# Mutating a nanobody against mannose-6-phosphate isomerase

The target is mannose-6-phosphate isomerase, of the cupin superfamily.

Target sequence: MADDTTTQRAIRREDWSETPGEWHGEVQGFGGEVSLIFVRAEPGKGPRLHSHPYPETFIVRAGRALYTIGDREIEAGPGEILVVPAGVPHKFRSLGPEVLESIDIHASERFITDWLE

Starting nanobody, numbered sequentially along the chain: QVQLQESGGGLVQAGGSLRLSCAASGTIQDFHDLGWYRQAPGKERELVAGIDIFDNENYADSVKSRFTISRDNAKNTVYLQMNSLKPEDTAVYYCAAREPGARKYGYWGQGTQVTVSS

Predicted starting complex, target first:
Amino acid sequence: MADDTTTQRAIRREDWSETPGEWHGEVQGFGGEVSLIFVRAEPGKGPRLHSHPYPETFIVRAGRALYTIGDREIEAGPGEILVVPAGVPHKFRSLGPEVLESIDIHASERFITDWLE
Amino acid sequence: QVQLQESGGGLVQAGGSLRLSCAASGTIQDFHDLGWYRQAPGKERELVAGIDIFDNENYADSVKSRFTISRDNAKNTVYLQMNSLKPEDTAVYYCAAREPGARKYGYWGQGTQVTVSS
């Protein structure tokens, strides 16, 4: 929904970060045709199975995770990129021992999630 | 439109346990953060425990290892298990929820009183 929240300035870490010094939070509705989640998942943690009506891209920054995308399981670590097509059920789980940090790009200005579990 | 209602508060002796419940009128799966805050008389409201969409849990230092947050999505309910209670845990406890992308918790319950006597 368009309004005055569109900005011509940088979006600062304090505008999206839940914890100072950590890459953990989310932001949407900033006019960039995407929404972002800065994932921080402790070992063994991760979202339940879900889908979106748009594609989703994961960029792993730190740690390792097991991604379930449709019928396939894919392990990924730092520097690796995964893409989930629109409508495809997916989840992931941080493998540890390091915390998983990734940038999660939703190809939509707003988060839309259909939780399957 | 989502409403949150706490229950389970009361009077308990130090060292005792209580379990708080927070019933939601809508689905709690749609919130990115669910949490429990508390406010003692004359003090600012503080986060006690939180749980996110990845099931990461976070706790105030003062309650670590004593309190446990959990949720039951089928019952639209968030819980706070409080063990080894101390008089300094005396406060009104609030359930709260934050929408995706919001900077602040936008949904709050009415609160439930917890009183820990020595």

All structures and binding outcomes here are computed predictions, with no measurement behind them.

## Glutamate in place of Gln29

The nanobody's Gln29, in CDR1, lies against the target's Trp115 and hydrogen-bonds to it through its own backbone. With glutamate here, the predicted stability of the complex is about the same, so the starting design stays.

Glu29 keeps these contacts and adds a salt bridge to the target's Arg48. The new attraction may only repay the cost of taking the charged groups partly out of water.

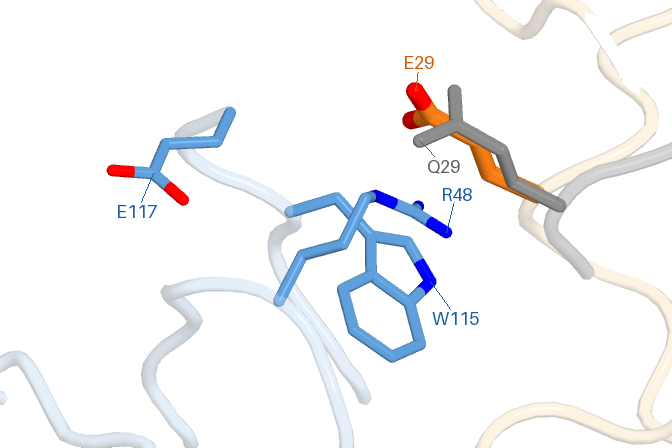
Glutamate (orange) in place of Gln29 (gray), with the target's Arg48, Trp115 and Glu117 in blue. Only one of the repeated predictions is pictured each time, with dashes for its possible hydrogen bonds; the description keeps to bonds found in a majority of the models.

## Glutamate in place of Gly101, tyrosine in place of Arg103

In CDR3, the backbone of Gly101 hydrogen-bonds to the target's Glu26, while Arg103 rests on the target's Asp15 and bonds to its backbone. Together these mutations are predicted to destabilize the complex severely, and neither is kept.

The variant has no reliable modeled placement. A carboxylate beside Glu26 could be repelled, but its effect cannot be separated from that of losing the arginine.

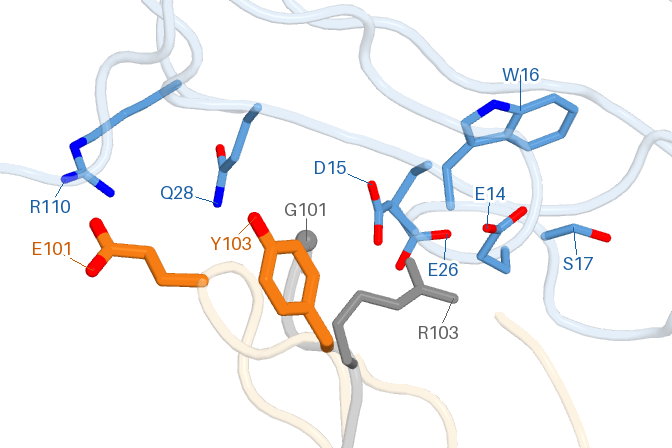
Glutamate at 101 and tyrosine at 103, overlaid on the earlier pose near the target's Asp15, Glu26 and Gln28.

## Alanine in place of His32, lysine in place of Arg103

His32, in CDR1, hydrogen-bonds to the target's Glu26 and contacts its Phe111; Arg103 sits against the target's Asp15. This variant is predicted to stabilize the complex and becomes the best design so far.

Lys103 forms a salt bridge with Asp15. Ala32 only grazes Glu26, which the binder's Pro100 now leans on. Elsewhere, Gln29 loses its backbone bond to the target's Trp115, and the binder's Arg71 is no longer close to the like-charged target Arg48. Lysine may suit the acidic helix, or alanine may let CDR3 settle closer, but neither mutation is tested alone.

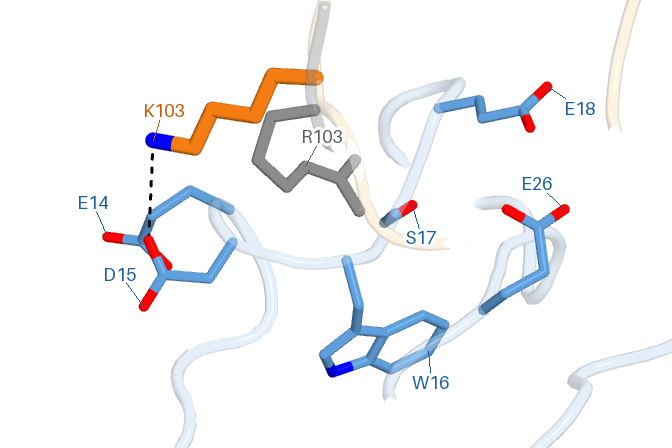
Lysine in place of Arg103, with the target's Glu14 through Glu18 and Glu26.

## Leucine in place of Asp52, glutamate in place of Asp55

In CDR2, Asp52 now just brushes the target's His24 and Arg40. Asp55 makes a salt bridge with the target's Arg48 and a backbone hydrogen bond to its Lys45. The prediction is a strongly destabilized complex, so the pair is dropped.

No trustworthy pose emerges to explain this. Leucine removes a polar group that may help shape the loop, while glutamate's extra length could misplace the charge facing Arg48.

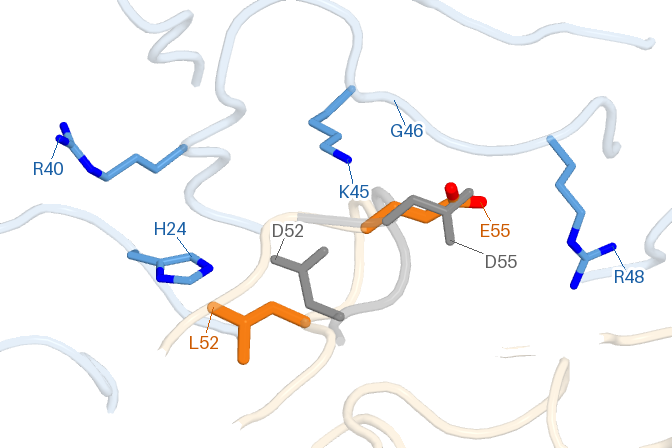
Leucine at 52 and glutamate at 55, with the target's His24, Arg40, Lys45 and Arg48.

## Isoleucine in place of Thr27, valine in place of Asp52

Both original residues make only light contact: Thr27 in CDR1 with the target's Trp115, and Asp52 with its His24 and Arg40. The mutations are predicted to destabilize the complex greatly and are left behind.

Again the binding geometry is uncertain. Both variants with a hydrophobic residue at 52 fare badly, which hints that the aspartate matters more than its contacts suggest, though each carries a second mutation.

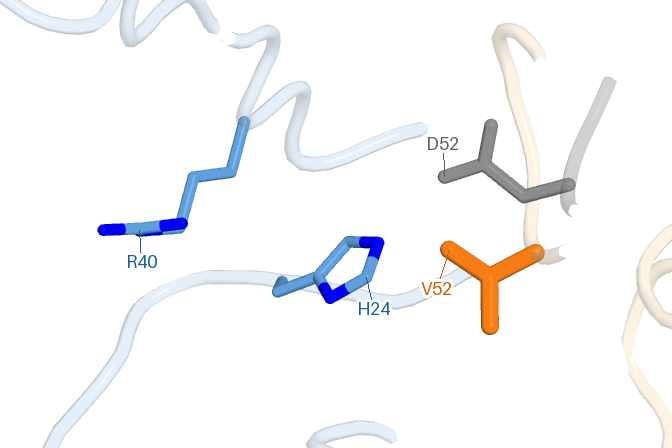
Valine in place of Asp52, beside the target's His24 and Arg40.

## Leucine in place of Phe54, arginine in place of Asn56

Phe54, in CDR2, nestles among the target's Val39, Gly46, Pro47 and Phe92, with a main-chain hydrogen bond to Gly46. Asn56 bonds to the target backbone at Arg40 and Glu42. A large destabilization is predicted, and the best design so far is unchanged.

The variant cannot be placed with confidence. Leucine may fill the hydrophobic patch less well than a flat ring, and arginine brings bulk and positive charge near the target's Arg40 and Lys45. Either could be responsible.

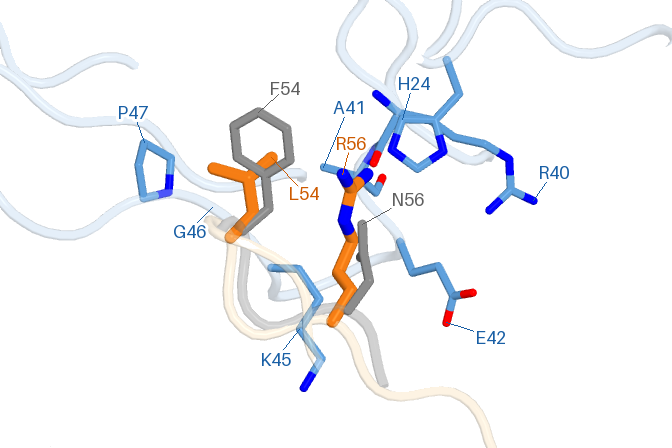
Leucine at 54 and arginine at 56, overlaid on the earlier pose near the target's Arg40, Glu42, Gly46 and Pro47.

## Lysine in place of Asn58

Asn58, in CDR2, has no consistent contact with the target. Lysine here is predicted to stabilize the complex, and it is carried forward.

Lys58 makes no lasting contact either, although the binder's Gln29 regains its backbone bond to the target's Trp115. Local contacts do not explain the gain; a longer-range electrostatic effect is one possibility.

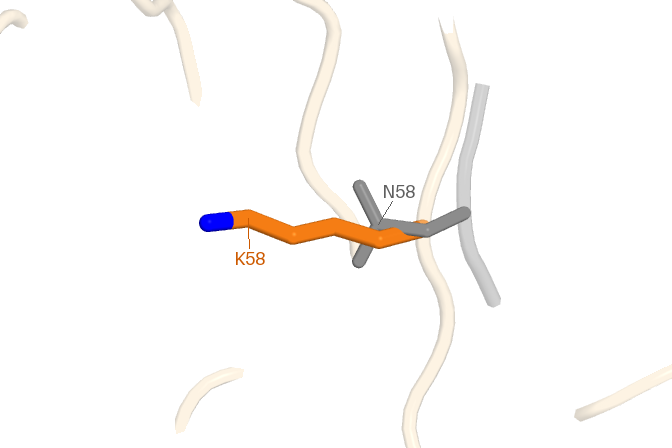
Lysine in place of Asn58, with no target residue near enough to draw.

## Methionine in place of Pro100

Pro100, in CDR3, rests against the target's Phe111, and its backbone hydrogen-bonds to the target's Gln28. The complex is predicted to be more stable with methionine, which joins the best design so far.

Met100 retains the Gln28 bond and lies across the target's Glu26, Ile37 and Phe111. Its long, flexible side chain probably covers nonpolar surface that proline cannot reach, outweighing the lost packing of the binder's Ile53 against the target's Trp115.

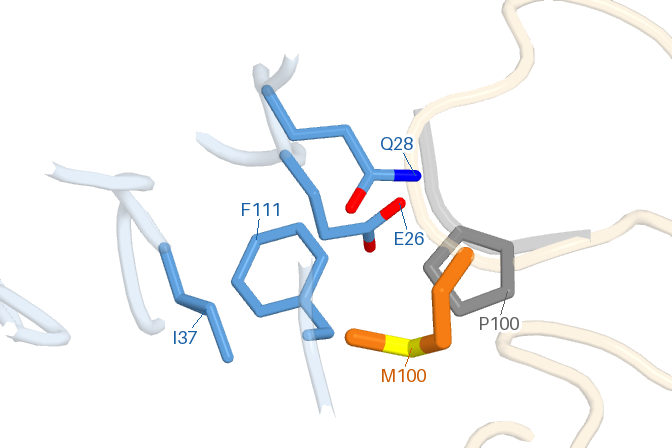
Methionine in place of Pro100, among the target's Glu26, Gln28, Ile37 and Phe111.

## Methionine in place of Gln29, tyrosine in place of Gly101

Gln29 now bonds to the backbone of the target's Glu117 as well as engaging Trp115, and Gly101 still holds the target's Glu26 through its backbone. This combination is predicted to destabilize the complex sharply and is discarded.

There is no dependable pose to inspect. Methionine lacks glutamine's hydrogen-bonding amide, and tyrosine may not fit where glycine sits, but their shares of the loss are unknown.

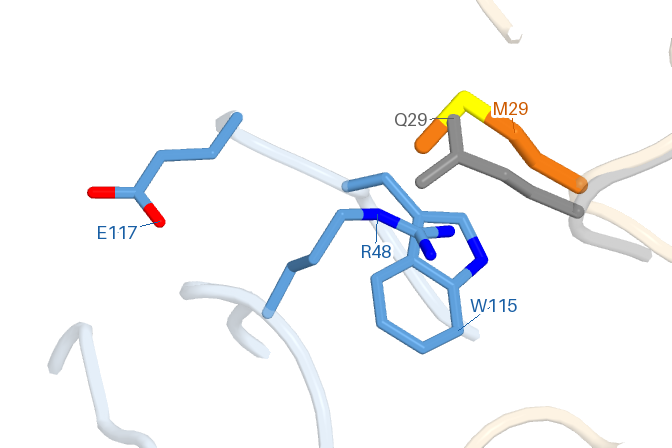
Methionine in place of Gln29, with the target's Arg48, Trp115 and Glu117.

## Arginine in place of Lys104

Lys104, in CDR3, only just reaches the target's Glu18. Arginine is predicted neither to stabilize nor to destabilize the complex appreciably, so lysine remains.

Arg104 does lie against Glu18 and form a salt bridge. An ion pair at the rim of an interface competes with water, which may be why it adds so little.

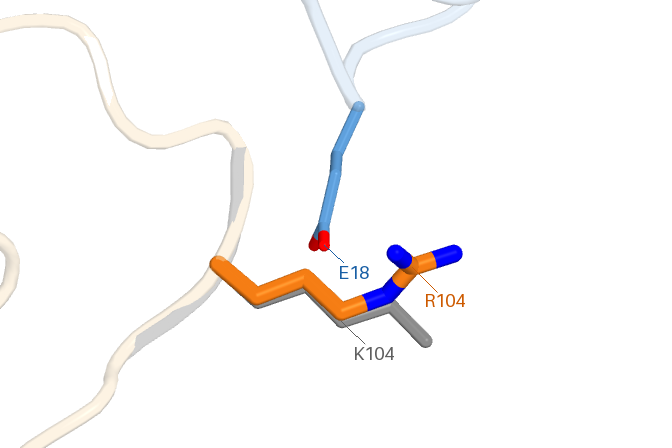
Arginine in place of Lys104, next to the target's Glu18.

## Serine in place of Asp30

Asp30, in CDR1, makes glancing contact with the target's Trp115. Predicted stability hardly moves with serine, and the mutation is not adopted.

Ser30 has no persistent partner on the target, suggesting that neither the charge nor the light contact contributes much.

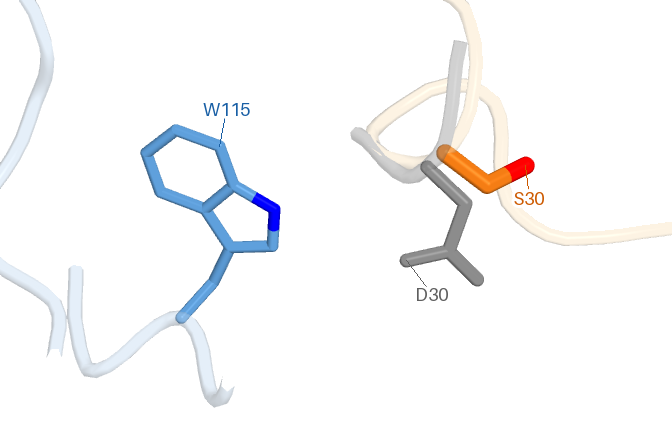
Serine in place of Asp30, with the target's Trp115.

## Tyrosine in place of Lys104

This variant puts an aromatic ring where Lys104 skims the target's Glu18. The complex is predicted to be about as stable as before, and lysine again stays.

Tyr104 also only skims Glu18. Since lysine, arginine and tyrosine fare alike, this position seems not to need a positive charge.

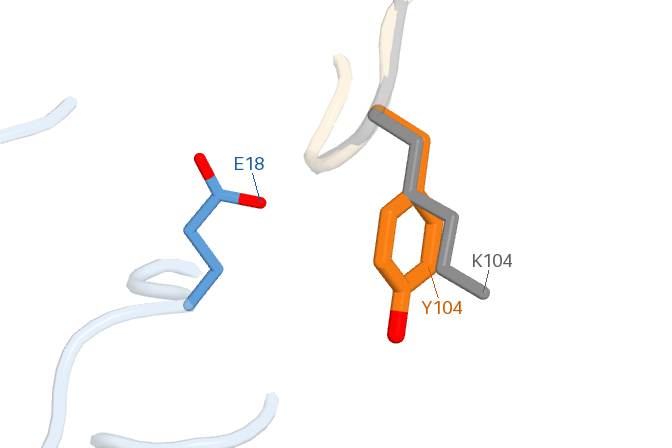
Tyrosine in place of Lys104, next to the target's Glu18.

## Aspartate in place of Asn56

Asn56 hydrogen-bonds to the target backbone at Arg40 and Glu42. Swapping its amide for a carboxylate is predicted to destabilize the complex, so asparagine is retained.

Asp56 loses those bonds and sits loosely by the target's Arg40, Glu42 and Lys45. Contacts shift elsewhere too, including a salt bridge gained between the binder's Arg98 and the target's Glu18. The likely problem is a poorly paired negative charge near Glu42 and the backbone carbonyls.

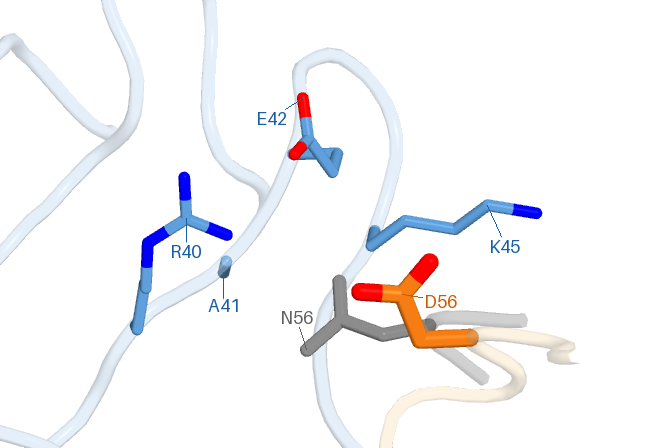
Aspartate in place of Asn56, with the target's Arg40, Ala41, Glu42 and Lys45.

## Proline in place of Gly101

Gly101, whose backbone bonds to the target's Glu26, is here mutated alone. Proline is predicted to destabilize the complex heavily and is rejected.

Pro101 presses against the target's Glu26 and Gln28, but the bond to Glu26 disappears, as does the one from the binder's Met100 to Gln28. Proline has no backbone NH to donate and restricts the loop's shape. The earlier glutamate and tyrosine variants, although double mutants, also fit a need for glycine's small size and flexibility.

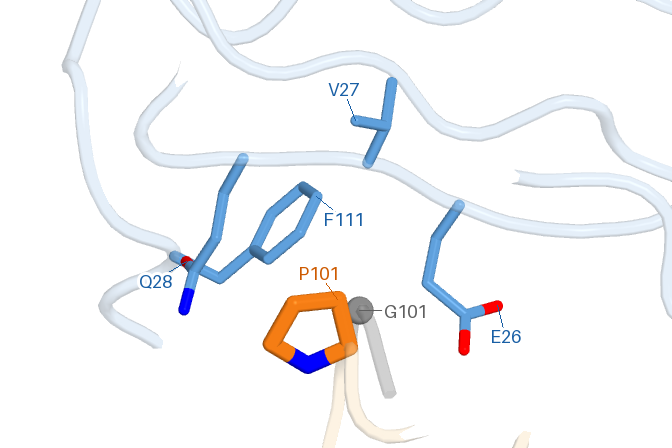
Proline in place of Gly101, with the target's Glu26, Val27, Gln28 and Phe111.

## Glycine in place of Asn56

This mutation removes the side chain that bonds to the target backbone at Arg40 and Glu42. Essentially no change in stability is predicted, and the best design so far keeps asparagine.

Gly56 merely brushes the target's Lys45. The hydrogen bonds thus appear dispensable, or offset by glycine's backbone freedom, which points to charge as aspartate's main drawback.

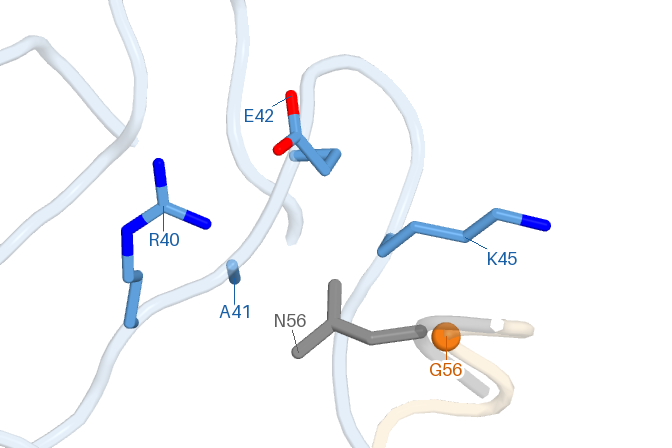
Glycine in place of Asn56, with the target's Arg40, Ala41, Glu42 and Lys45.

## Aspartate in place of Ile53, leucine in place of Lys103

Ile53, in CDR2, lightly contacts the target's Gly46 and Pro47. Lys103 now lies along the target's Ser17 and Glu18 and bonds to the backbone of Glu14. The pair is predicted to destabilize the complex and is not kept.

Asp53 makes only marginal contact with the target's Pro47 and Trp115, Leu103 moves onto its Asp15 and Trp16, and Met100 loses its backbone bond to the target's Gln28. The cost could come from placing charge by nonpolar residues, from removing it beside an acidic stretch, or from both.

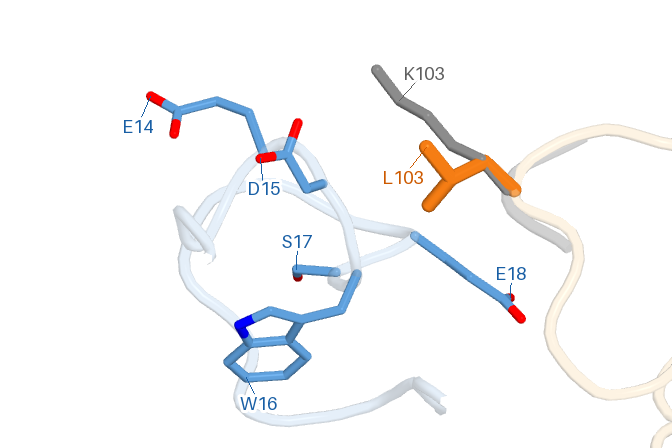
Leucine in place of Lys103, with the target's Glu14 through Glu18.

## What this target wants from a binder

The best design overall carries alanine in place of His32, lysine in place of Asn58, methionine in place of Pro100 and lysine in place of Arg103. Its complex is predicted to be far more stable than the starting one, with moderate confidence in the modeled interface.

Final sequence: QVQLQESGGGLVQAGGSLRLSCAASGTIQDFADLGWYRQAPGKERELVAGIDIFDNEKYADSVKSRFTISRDNAKNTVYLQMNSLKPEDTAVYYCAAREMGAKKYGYWGQGTQVTVSS

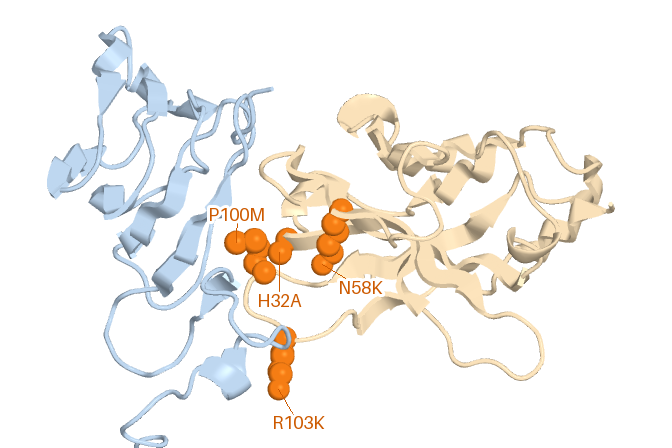
The final complex, with the target pale blue, the nanobody pale orange and the mutated side chains as orange spheres.

The predictions favor hydrophobic binder side chains on two target patches: Phe54 against Val39, Pro47 and Phe92, and Met100 against Ile37 and Phe111. Only the methionine's benefit is shown in isolation. Next to it, they favor glycine at 101, bonding to the target's Glu26.

Polar contacts surround these anchors. The binder's Gln29 meets the target's Trp115 and Glu117, Asp55 pairs with Arg48, Arg98 pairs with Glu26, and Lys103 lies along the acidic stretch from Glu14 to Glu18. Lysine is also favored at binder position 58, despite having no steady partner.

In the binder, the predictions argue against proline at 101 and aspartate at 56, where asparagine or glycine serves. Paired mutations also suggest caution with bulky residues at 101 and hydrophobic ones at 52. Positions 30 and 104 tolerate the changes tried, and extra salt bridges from 29 or 104 bring no clear predicted gain.